The target is a NIPSNAP domain-containing protein from Pseudonocardiaceae; the binder is an antibody Fv with a heavy and a light chain. Every structure here is a computed model, and every effect on binding comes from a computed judgment of the interface, not an experiment. Residues are numbered sequentially along each chain as shown.

Target sequence: MEFRCIKVRLHPGRRARAVEWMRSFGERYSEAVEAMNNNGLRHEVVFLGSDADGDYLLMMQASDDFAATTRAFLNSTLPIDREALAVLDDIGERGQELPVLVQLHANE

Starting design: VH: EVQLLESGGGLVQPGGSLRLSCAASGLTDYLQIMTWVRQAPGKGLEWVSGIRLRGGKTYYADSVKGRFTISRDNSKNTLYLQMNSLRAEDTAVYYCAKVFLFTNFFEYWGQGTLVTVSS VL: DIQMTQSPSSLSASVGDRVTITCRSSQGIEISLAWYQQKPEKAPQSLIYAASRLASGVPSRFSGSGSGTDFTLTISNLQPEDFATYYCQQTLSSPPTFGGGTKVEIK

Co-folded model of the target and the binder:
Amino acid sequence: MEFRCIKVRLHPGRRARAVEWMRSFGERYSEAVEAMNNNGLRHEVVFLGSDADGDYLLMMQASDDFAATTRAFLNSTLPIDREALAVLDDIGERGQELPVLVQLHANE
Amino acid sequence: EVQLLESGGGLVQPGGSLRLSCAASGLTDYLQIMTWVRQAPGKGLEWVSGIRLRGGKTYYADSVKGRFTISRDNSKNTLYLQMNSLRAEDTAVYYCAKVFLFTNFFEYWGQGTLVTVSS
Amino acid sequence: DIQMTQSPSSLSASVGDRVTITCRSSQGIEISLAWYQQKPEKAPQSLIYAASRLASGVPSRFSGSGSGTDFTLTISNLQPEDFATYYCQQTLSSPPTFGGGTKVEIK
């Protein structure tokens, strides 16, 4: 299990669209899980933040193979994935991967 | 699979013009950035220009601003580099490359096309 | 612009050796660092991104490490096909900039 965090800087004025898009996954939960199973994404948590340069999303993800996951997402024919690609392209200015400093897993 | 093939290189005199093409396949419409990177004979790599395929925002190295223009033909999946006011220092192999998402990592490269600027 | 400095400019090694190439940026770039391999008369090929993530199809004998300004590419168990020139590149900001390259030659 590998983890990554992607900081997606939003274009000015796109905060509301980003929030609307993210909340839609709660209403479309089973569809979102199907998409995650299709690309191998094991976990995703998305945070919204702001700084002097504007708004951003932090997308924390877990996968066993991020190269395969990313390729499957980009080539997906699932409607929820096609929408996600379009929204990201519309609202996202640039992406930057942040360093993982520590990875801890508690035993059950 | 992404496949990139450059063409249009050749011999040109200083002050001349040349148009490079990059035929691309396997691209999607979203989160795609295409670039040109060049390599002078026996030298290292230098980024030249980039374009975000959706929306068309363009970027240029200072060494080529005002002389080179990057563009695309959406209907043909073709990337162009119009090179004007060519100089001897523009002599290089020019590579077309596809960027990973909207980062600056050049994931896929073409085979290159040689541009020689010589009197 | 962020300047990238590689060292050494060249090295000689034997098949089976472990080699290390270093790359330094003129300012902090966190893990926004890529490595490329270029064989003679061929196009560059992607090798590593985000300082340590292998590109698709890259053998596990390649590894990358580092964060901030100091980065390394390590090739363990060097193979005949690994004799090439290696370039680092910062991926943080525009313009993307490359190191000067490190040529790995057979001893």

In the starting model, the heavy chain covers the end of a target helix and the strand after it. Heavy Tyr30 packs on target Leu85, Ala86 and Asp89, and heavy Leu31 on Leu88 and Asp89. Heavy Arg52 and Arg54 both form salt bridges with target Asp89. In CDR-H3, heavy Phe100 rests on target Thr70, Leu101 on Leu74, and Phe102 on Val8 and the stretch from Gly92 to Gly95. The light chain takes the neighboring edge: Ile31 packs on target Glu97, Leu98 and Pro99, while Arg53 forms salt bridges with Glu2 and Glu97.

Each candidate below is compared with the reference, meaning the best design so far. The starting design is the first reference.

Candidate 1: heavy 102 and light 31

Suppose we introduce heavy p.Phe102Gly/light p.Ile31Ala, in CDR-H3 and CDR-L1. What happens to binding?

Result: Binding is predicted to decrease greatly, so the reference stays. In the reference, heavy Phe102 packs on target Val8, Gly92, Glu93, Arg94 and Gly95, and light Ile31 on Glu97, Leu98 and Pro99. The candidate has no reliable modelled placement, so its new contacts cannot be read. Both replacements remove nonpolar bulk, a likely reason for the fall, but their shares cannot be separated.

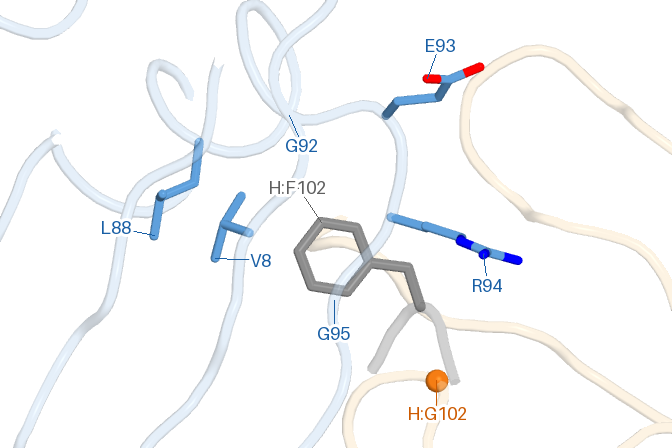
Heavy p.Phe102Gly, with the old side chain gray, the new one orange and target Val8, Leu88, Gly92, Glu93, Arg94 and Gly95 blue. Each close-up shows one of several predicted models, with close polar atoms joined by dashes; the discussion ignores those that don't recur across predictions.

Candidate 2: heavy 30 and heavy 52

Heavy p.Tyr30Leu/p.Arg52Asn, in CDR-H1 and CDR-H2: good idea or bad idea for binding?

Result: Neither, really; predicted binding holds about steady, and the reference is kept. Heavy Leu30 loses tyrosine's steady contacts with target Leu85, Ala86 and Asp89. Heavy Asn52 gives up arginine's salt bridge but still hydrogen-bonds to Asp89. The backbones of heavy Leu53 and Arg54 gain hydrogen bonds to Asp89, while heavy Leu31 loses its contacts there. These new bonds may offset the losses.

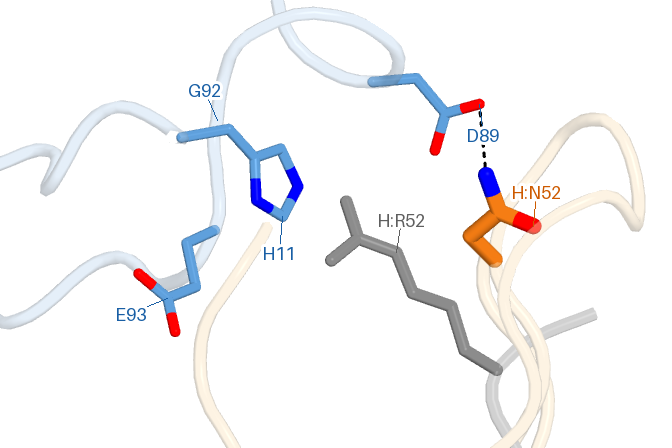
Heavy p.Arg52Asn, shown with target His11, Asp89, Gly92 and Glu93.

Candidate 3: heavy 101 and heavy 108

Is binding impaired by heavy p.Leu101Glu/p.Tyr108Met, both in CDR-H3?

Result: No, binding is predicted to be about the same, and the reference does not change. Heavy Leu101 packs on target Leu74; Glu101 instead brings a negative charge near Asp89, which is also negative. Position 108 has no steady target contact before or after. Heavy Phe100 now reaches Leu74, and heavy Phe102 reaches Ile6 and Leu88, which may compensate for the unfavorable charge.

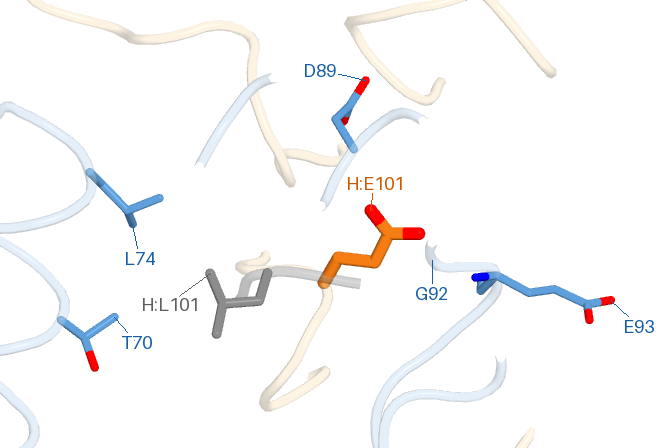
Heavy p.Leu101Glu, shown with target Thr70, Leu74, Asp89, Gly92 and Glu93.

Candidate 4: heavy 31

Should heavy p.Leu31Lys, in CDR-H1, be prioritized when choosing which binders to make?

Result: No, deprioritize it; binding is predicted to fall sharply, and the reference stands. Heavy Leu31 packs on target Leu88 and Asp89, and its backbone hydrogen-bonds to Asp89. With lysine, the model settles on no dependable placement. A likely reason is that a charged side chain is a poor substitute for leucine beside nonpolar Leu88, even with acidic Asp89 close by.

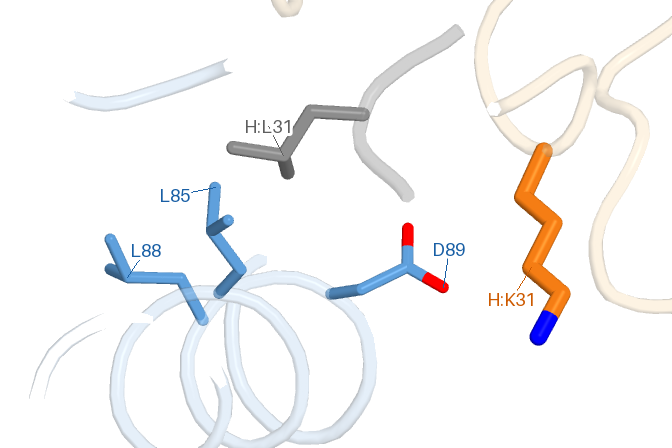
Heavy p.Leu31Lys laid onto the earlier design's pose, with target Leu85, Leu88 and Asp89.

Candidate 5: heavy 52 and heavy 102

If we introduce heavy p.Arg52Ser/p.Phe102Asp, in CDR-H2 and CDR-H3, should we expect the binder to improve?

Result: No, the prediction is a large decline, and the reference is retained. Heavy Arg52 forms a salt bridge with target Asp89 and its side chain hydrogen-bonds to the backbone of Asp89, Gly92 and Glu93. Heavy Phe102 packs on the strand beyond. The candidate's placement is too uncertain to read. Losing a positive charge near Asp89 and a large nonpolar side chain near Val8 could both hurt; the pair does not show which matters more.

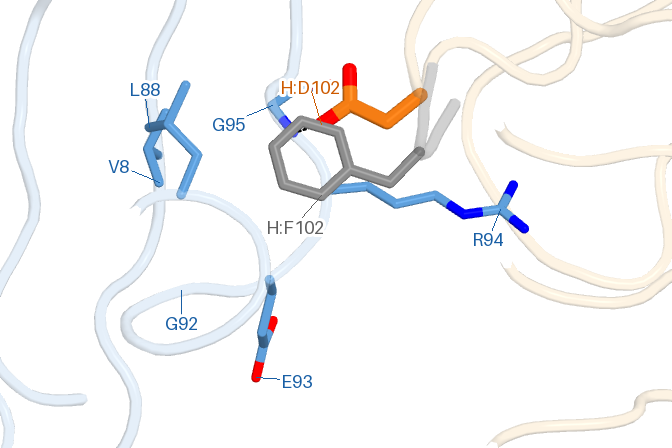
Heavy p.Phe102Asp, shown with target Val8, Leu88, Gly92, Glu93, Arg94 and Gly95.

Candidate 6: heavy 28 and light 50

Suppose we introduce heavy p.Thr28Val/light p.Ala50Lys, in CDR-H1 and CDR-L2. What happens to binding?

Result: Binding is predicted to decrease, and the reference remains in place. Heavy Thr28 only grazes target Leu74 and Asn75, whereas Val28 packs on Leu74. Light Lys50 still packs on Glu97, as alanine did. Elsewhere, heavy Arg54 loses its salt bridge with Asp89, which may contribute to the decline. The two replacements cannot be judged separately.

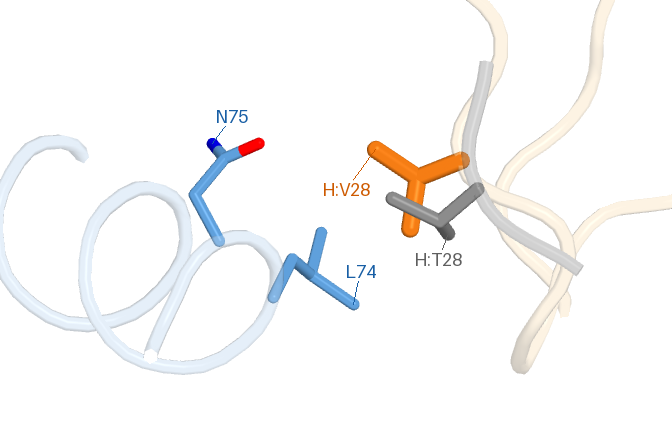
Heavy p.Thr28Val, shown with target Leu74 and Asn75.

Candidate 7: heavy 28

Heavy p.Thr28Asn, in CDR-H1: good idea or bad idea for binding?

Result: Good idea; affinity is predicted to rise, and this candidate becomes the new reference. Heavy Thr28 lightly touches target Leu74 and Asn75, and Asn28 makes only a light touch on Leu74. The contacts therefore do not explain the gain.

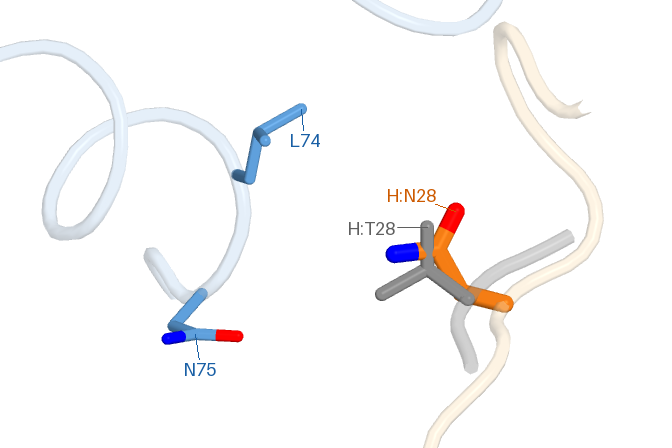
Heavy p.Thr28Asn, shown with target Leu74 and Asn75.

Candidate 8: light 31

Is binding impaired by light p.Ile31Lys, in CDR-L1?

Result: Yes, badly impaired, according to the prediction; the reference keeps Asn28 and light Ile31. The isoleucine packs on target Glu97, Leu98 and Pro99, while lysine keeps only Pro99. Heavy Tyr30 also loses contact with Asp89. A charged side chain probably suits this partly nonpolar patch less well, and the nearby negative charge of Glu97 does not rescue it.

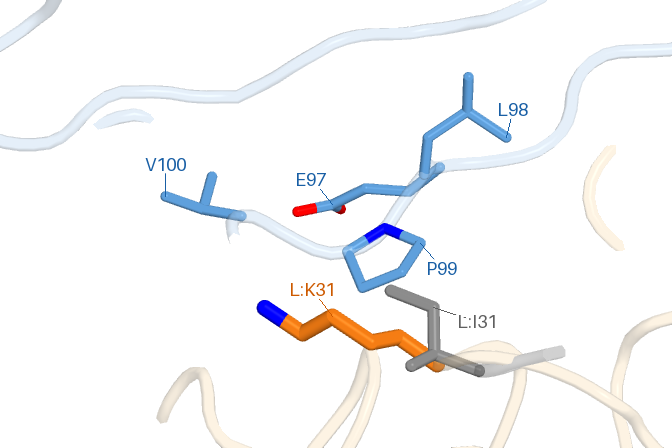
Light p.Ile31Lys, shown with target Glu97, Leu98, Pro99 and Val100.

Candidate 9: heavy 30

Should heavy p.Tyr30Met, in CDR-H1, be prioritized when choosing which binders to make?

Result: No, deprioritize it; binding is predicted to fall, and the reference is unchanged. Heavy Tyr30 packs on target Leu85, Ala86 and Asp89, but Met30 holds only Leu85. The backbone hydrogen bonds from heavy Leu31 to Asp89 and between heavy Phe102 and Gly95 also disappear. This thinner contact may explain the drop, although leucine here, paired with Asn52, left predicted binding level.

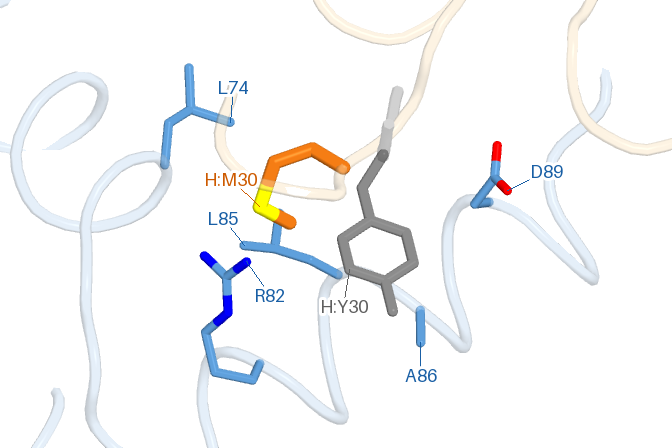
Heavy p.Tyr30Met, shown with target Leu74, Arg82, Leu85, Ala86 and Asp89.

Candidate 10: heavy 102 and light 30

If we introduce heavy p.Phe102Leu/light p.Glu30Leu, in CDR-H3 and CDR-L1, should we expect the binder to improve?

Result: Yes, improvement is predicted, and both replacements enter the new reference. Heavy Phe102 packs on target Val8, Leu88, Gly92, Arg94 and Gly95; Leu102 touches its surroundings only lightly. Light Glu30 gives up a hydrogen bond to Gln96, and Leu30 packs on Pro99 instead. Heavy Leu101 moves from Leu74 to Glu93 and Arg94, while heavy Phe100 gains Leu74. The nonpolar match between light Leu30 and Pro99 may help, but the pair leaves the credit unassigned.

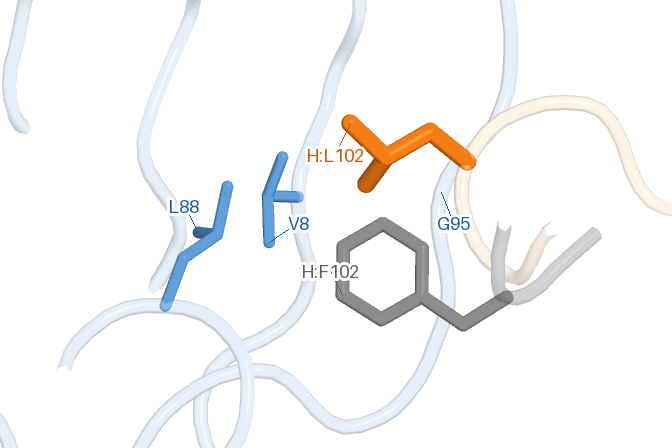
Heavy p.Phe102Leu, with the old binder laid onto the new pose and target Val8, Leu88 and Gly95 shown.

Candidate 11: heavy 101 and light 50

Suppose we introduce heavy p.Leu101Asn/light p.Ala50His, in CDR-H3 and CDR-L2. What happens to binding?

Result: Binding is predicted to decrease greatly, so the reference holds. Heavy Leu101 packs on target Glu93 and Arg94 and shares a backbone-to-backbone hydrogen bond with Gly95; light Ala50 merely brushes Glu97. No trustworthy placement emerges for the candidate. The contacts cannot explain the fall or say which replacement causes it.

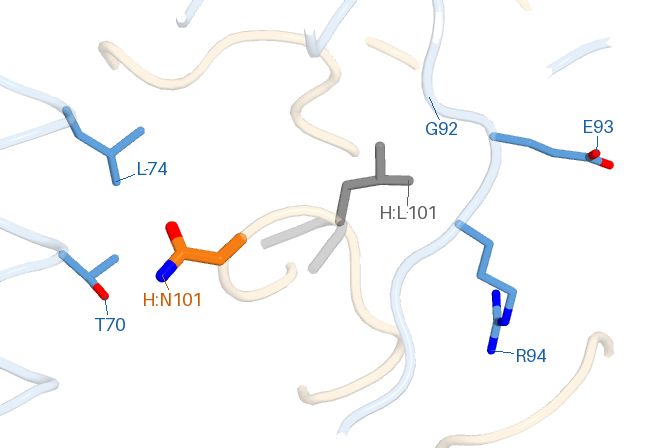
Heavy p.Leu101Asn laid onto the earlier design's pose, with target Thr70, Leu74, Gly92, Glu93 and Arg94.

Candidate 12: heavy 100

Heavy p.Phe100Tyr, in CDR-H3: good idea or bad idea for binding?

Result: Neither, really; predicted binding stays about level, and the reference retains Phe100. Both aromatic side chains pack on target Thr70 and Leu74, which probably explains the small effect. Light Ser56 gains a hydrogen bond to target Arg71, without a clear predicted benefit.

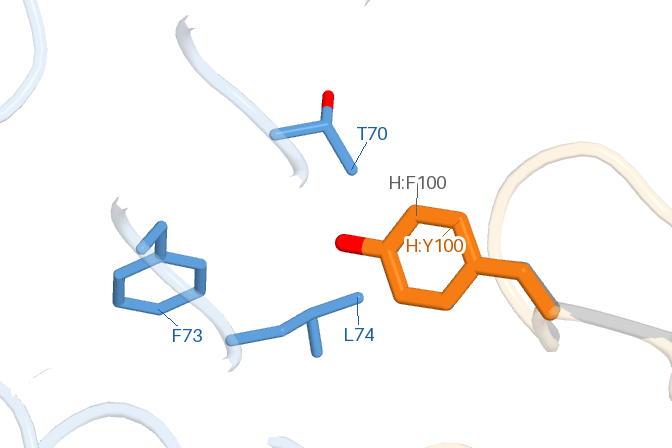
Heavy p.Phe100Tyr, shown with target Thr70, Phe73 and Leu74.

Candidate 13: heavy 31

Is binding impaired by heavy p.Leu31Asn, in CDR-H1?

Result: Yes, impaired, the model predicts; the reference keeps Leu31. Asparagine still packs on target Leu88 and Asp89 and keeps the backbone hydrogen bond to Asp89. Its side chain even adds hydrogen bonds to the backbone of Leu85 and Asp89. Yet heavy Leu101 loses Glu93 and Arg94. A polar side chain may simply suit the spot beside Leu88 less well than leucine.

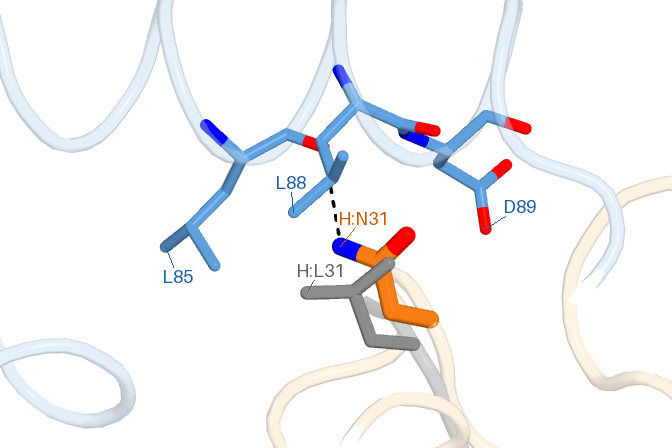
Heavy p.Leu31Asn, shown with target Leu85, Leu88 and Asp89.

Candidate 14: heavy 100 and heavy 101

Should heavy p.Phe100Tyr/p.Leu101Ile, both in CDR-H3, be prioritized when choosing which binders to make?

Result: Yes, prioritize it; binding is predicted to rise, and both replacements join the new reference. Tyr100 still packs on target Thr70 and Leu74. Ile101 keeps the backbone-to-backbone hydrogen bond with Gly95 but loses leucine's packing on Glu93 and Arg94. Since Tyr100 alone changes little, the gain appears to need Ile101, alone or in combination. The contacts do not show why.

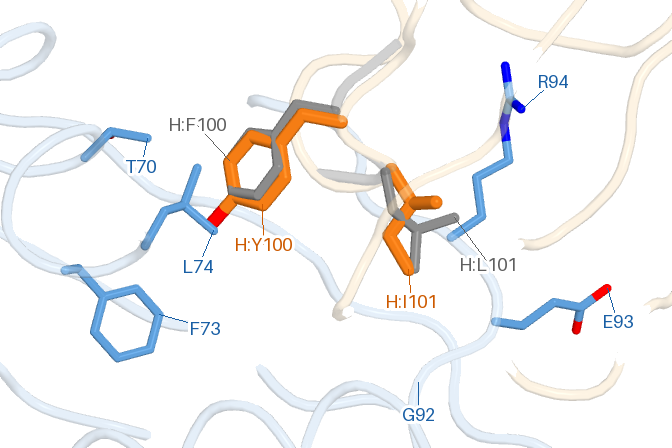
Heavy p.Leu101Ile and p.Phe100Tyr, shown with target Thr70, Phe73, Leu74, Gly92, Glu93 and Arg94.

Candidate 15: heavy 104 and light 32

If we introduce heavy p.Asn104His/light p.Ser32Thr, in CDR-H3 and CDR-L1, should we expect the binder to improve?

Result: No, a decline is predicted, and the reference stays put. Heavy Asn104 packs on target Arg94, and its side chain hydrogen-bonds to the backbone of Gly95; His104 keeps the packing but loses that bond. Light Ser32 barely meets Gln96, and Thr32 has no steady contact. The lost hydrogen bond is a plausible cause, though the replacements are not tested apart.

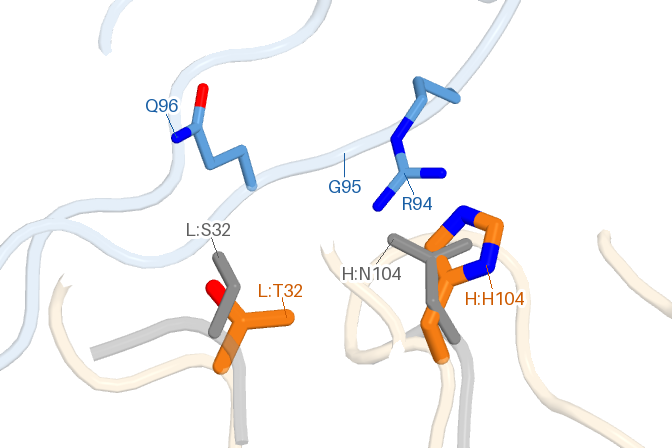
Heavy p.Asn104His and light p.Ser32Thr, shown with target Arg94, Gly95 and Gln96.

Candidate 16: heavy 28

Suppose we introduce heavy p.Asn28His, in CDR-H1. What happens to binding?

Result: Binding is predicted to stay about where it is, and the reference keeps Asn28. In this reference, the asparagine side chain hydrogen-bonds to the backbone of target Leu74. His28 instead packs on Leu74 and Asn75 and hydrogen-bonds to Asn75. One set of polar contacts probably makes up for the other.

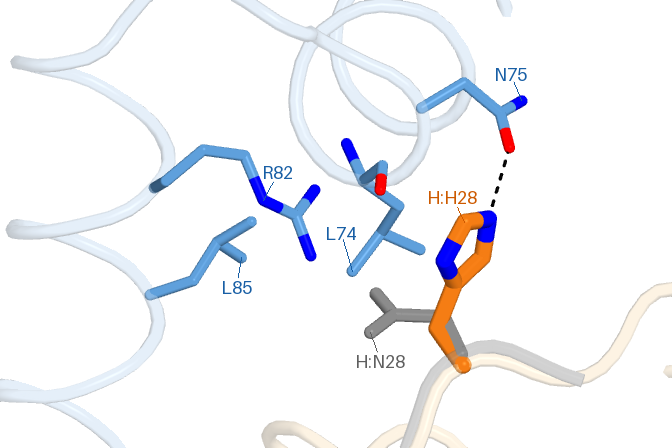
Heavy p.Asn28His, shown with target Leu74, Asn75, Arg82 and Leu85.

Candidate 17: light 30 and light 53

Light p.Leu30Ile/p.Arg53Phe, in CDR-L1 and CDR-L2: good idea or bad idea for binding?

Result: Bad idea; binding is predicted to drop, and the reference is kept. Light Ile30 still packs on target Pro99. Light Arg53, however, forms salt bridges with Glu2 and Glu97, hydrogen-bonds to the backbone of Phe3 and packs on Phe66; Phe53 makes only slight contacts. Losing a positive charge between two acidic residues is the likelier cause, though the pair does not prove it.

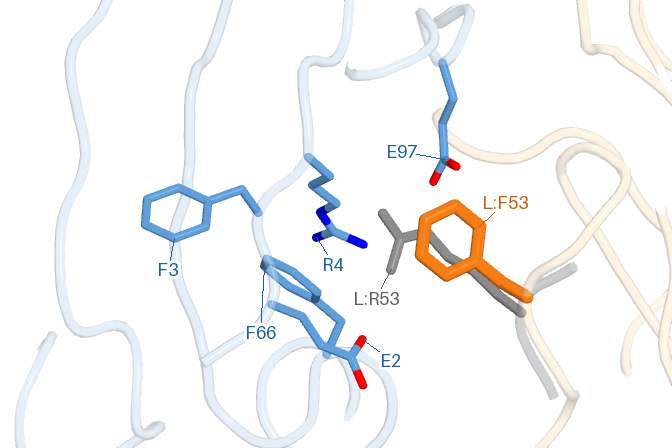
Light p.Arg53Phe, shown with target Glu2, Phe3, Arg4, Phe66 and Glu97.

Candidate 18: light 31

Is binding impaired by light p.Ile31Phe, in CDR-L1?

Result: Yes, impaired, by prediction; the reference keeps Ile31. Phenylalanine holds target Pro99 but loses Glu97 and Leu98. Nearby, light Leu30 loses Pro99, Arg53 loses Phe66, and Ser56 loses its hydrogen bond to Arg71. The larger aromatic side chain probably fits this patch less well than isoleucine.

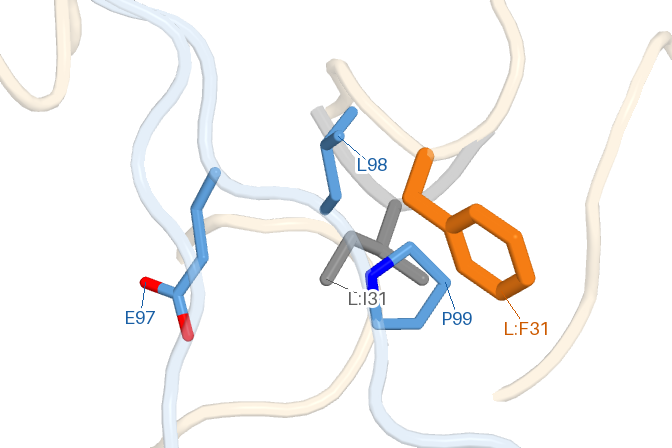
Light p.Ile31Phe, shown with target Glu97, Leu98 and Pro99.

The overall best

The best design is the reference set by candidate 14. It carries heavy Asn28, Tyr100, Ile101 and Leu102 and light Leu30, and is predicted to bind far better than the starting design.

Final design: VH: EVQLLESGGGLVQPGGSLRLSCAASGLNDYLQIMTWVRQAPGKGLEWVSGIRLRGGKTYYADSVKGRFTISRDNSKNTLYLQMNSLRAEDTAVYYCAKVYILTNFFEYWGQGTLVTVSS VL: DIQMTQSPSSLSASVGDRVTITCRSSQGILISLAWYQQKPEKAPQSLIYAASRLASGVPSRFSGSGSGTDFTLTISNLQPEDFATYYCQQTLSSPPTFGGGTKVEIK

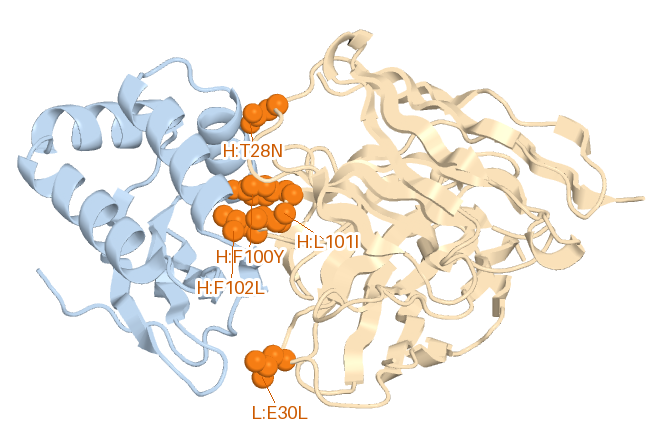
The whole final complex, with the target pale blue, the binder pale orange and the side chains that differ from the start shown as orange spheres.

What this target wants from a binder

The predictions favor nonpolar side chains of the right size at two positions. Heavy 31 wants leucine beside target Leu88, since lysine and asparagine both do worse. Light 31 wants isoleucine against Leu98 and Pro99: lysine is much worse and phenylalanine worse, while alanine fails only in a pair.

Around the acidic residues, positive charge looks useful. Light Arg53 bridges Glu2 and Glu97, and its loss accompanies a decline. Heavy Arg52 and Arg54 face Asp89, but Asn52, paired with Leu30, leaves predicted binding level, so arginine at 52 is not clearly essential. Arg54 is never replaced.

At heavy 28, asparagine is favored over threonine, and histidine matches it. Heavy 30 favors tyrosine over methionine, though leucine is tolerated in a pair. Heavy 100 accepts either phenylalanine or tyrosine against Thr70 and Leu74.

In the rest of CDR-H3, the evidence comes from pairs. Leucine at 102 and isoleucine at 101 belong to improved designs; glycine or aspartate at 102 and asparagine at 101 belong to much weaker ones. Asparagine at 104 seems worth keeping for its bond to Gly95. On the light chain, leucine at 30 suits Pro99, and small alanine at 50 is the safer choice, since lysine and histidine appear only in weaker pairs.

The main things to avoid are charge at heavy 31 or light 31, and giving up light Arg53. Counting contacts is also a poor guide, because some predicted gains come with fewer of them.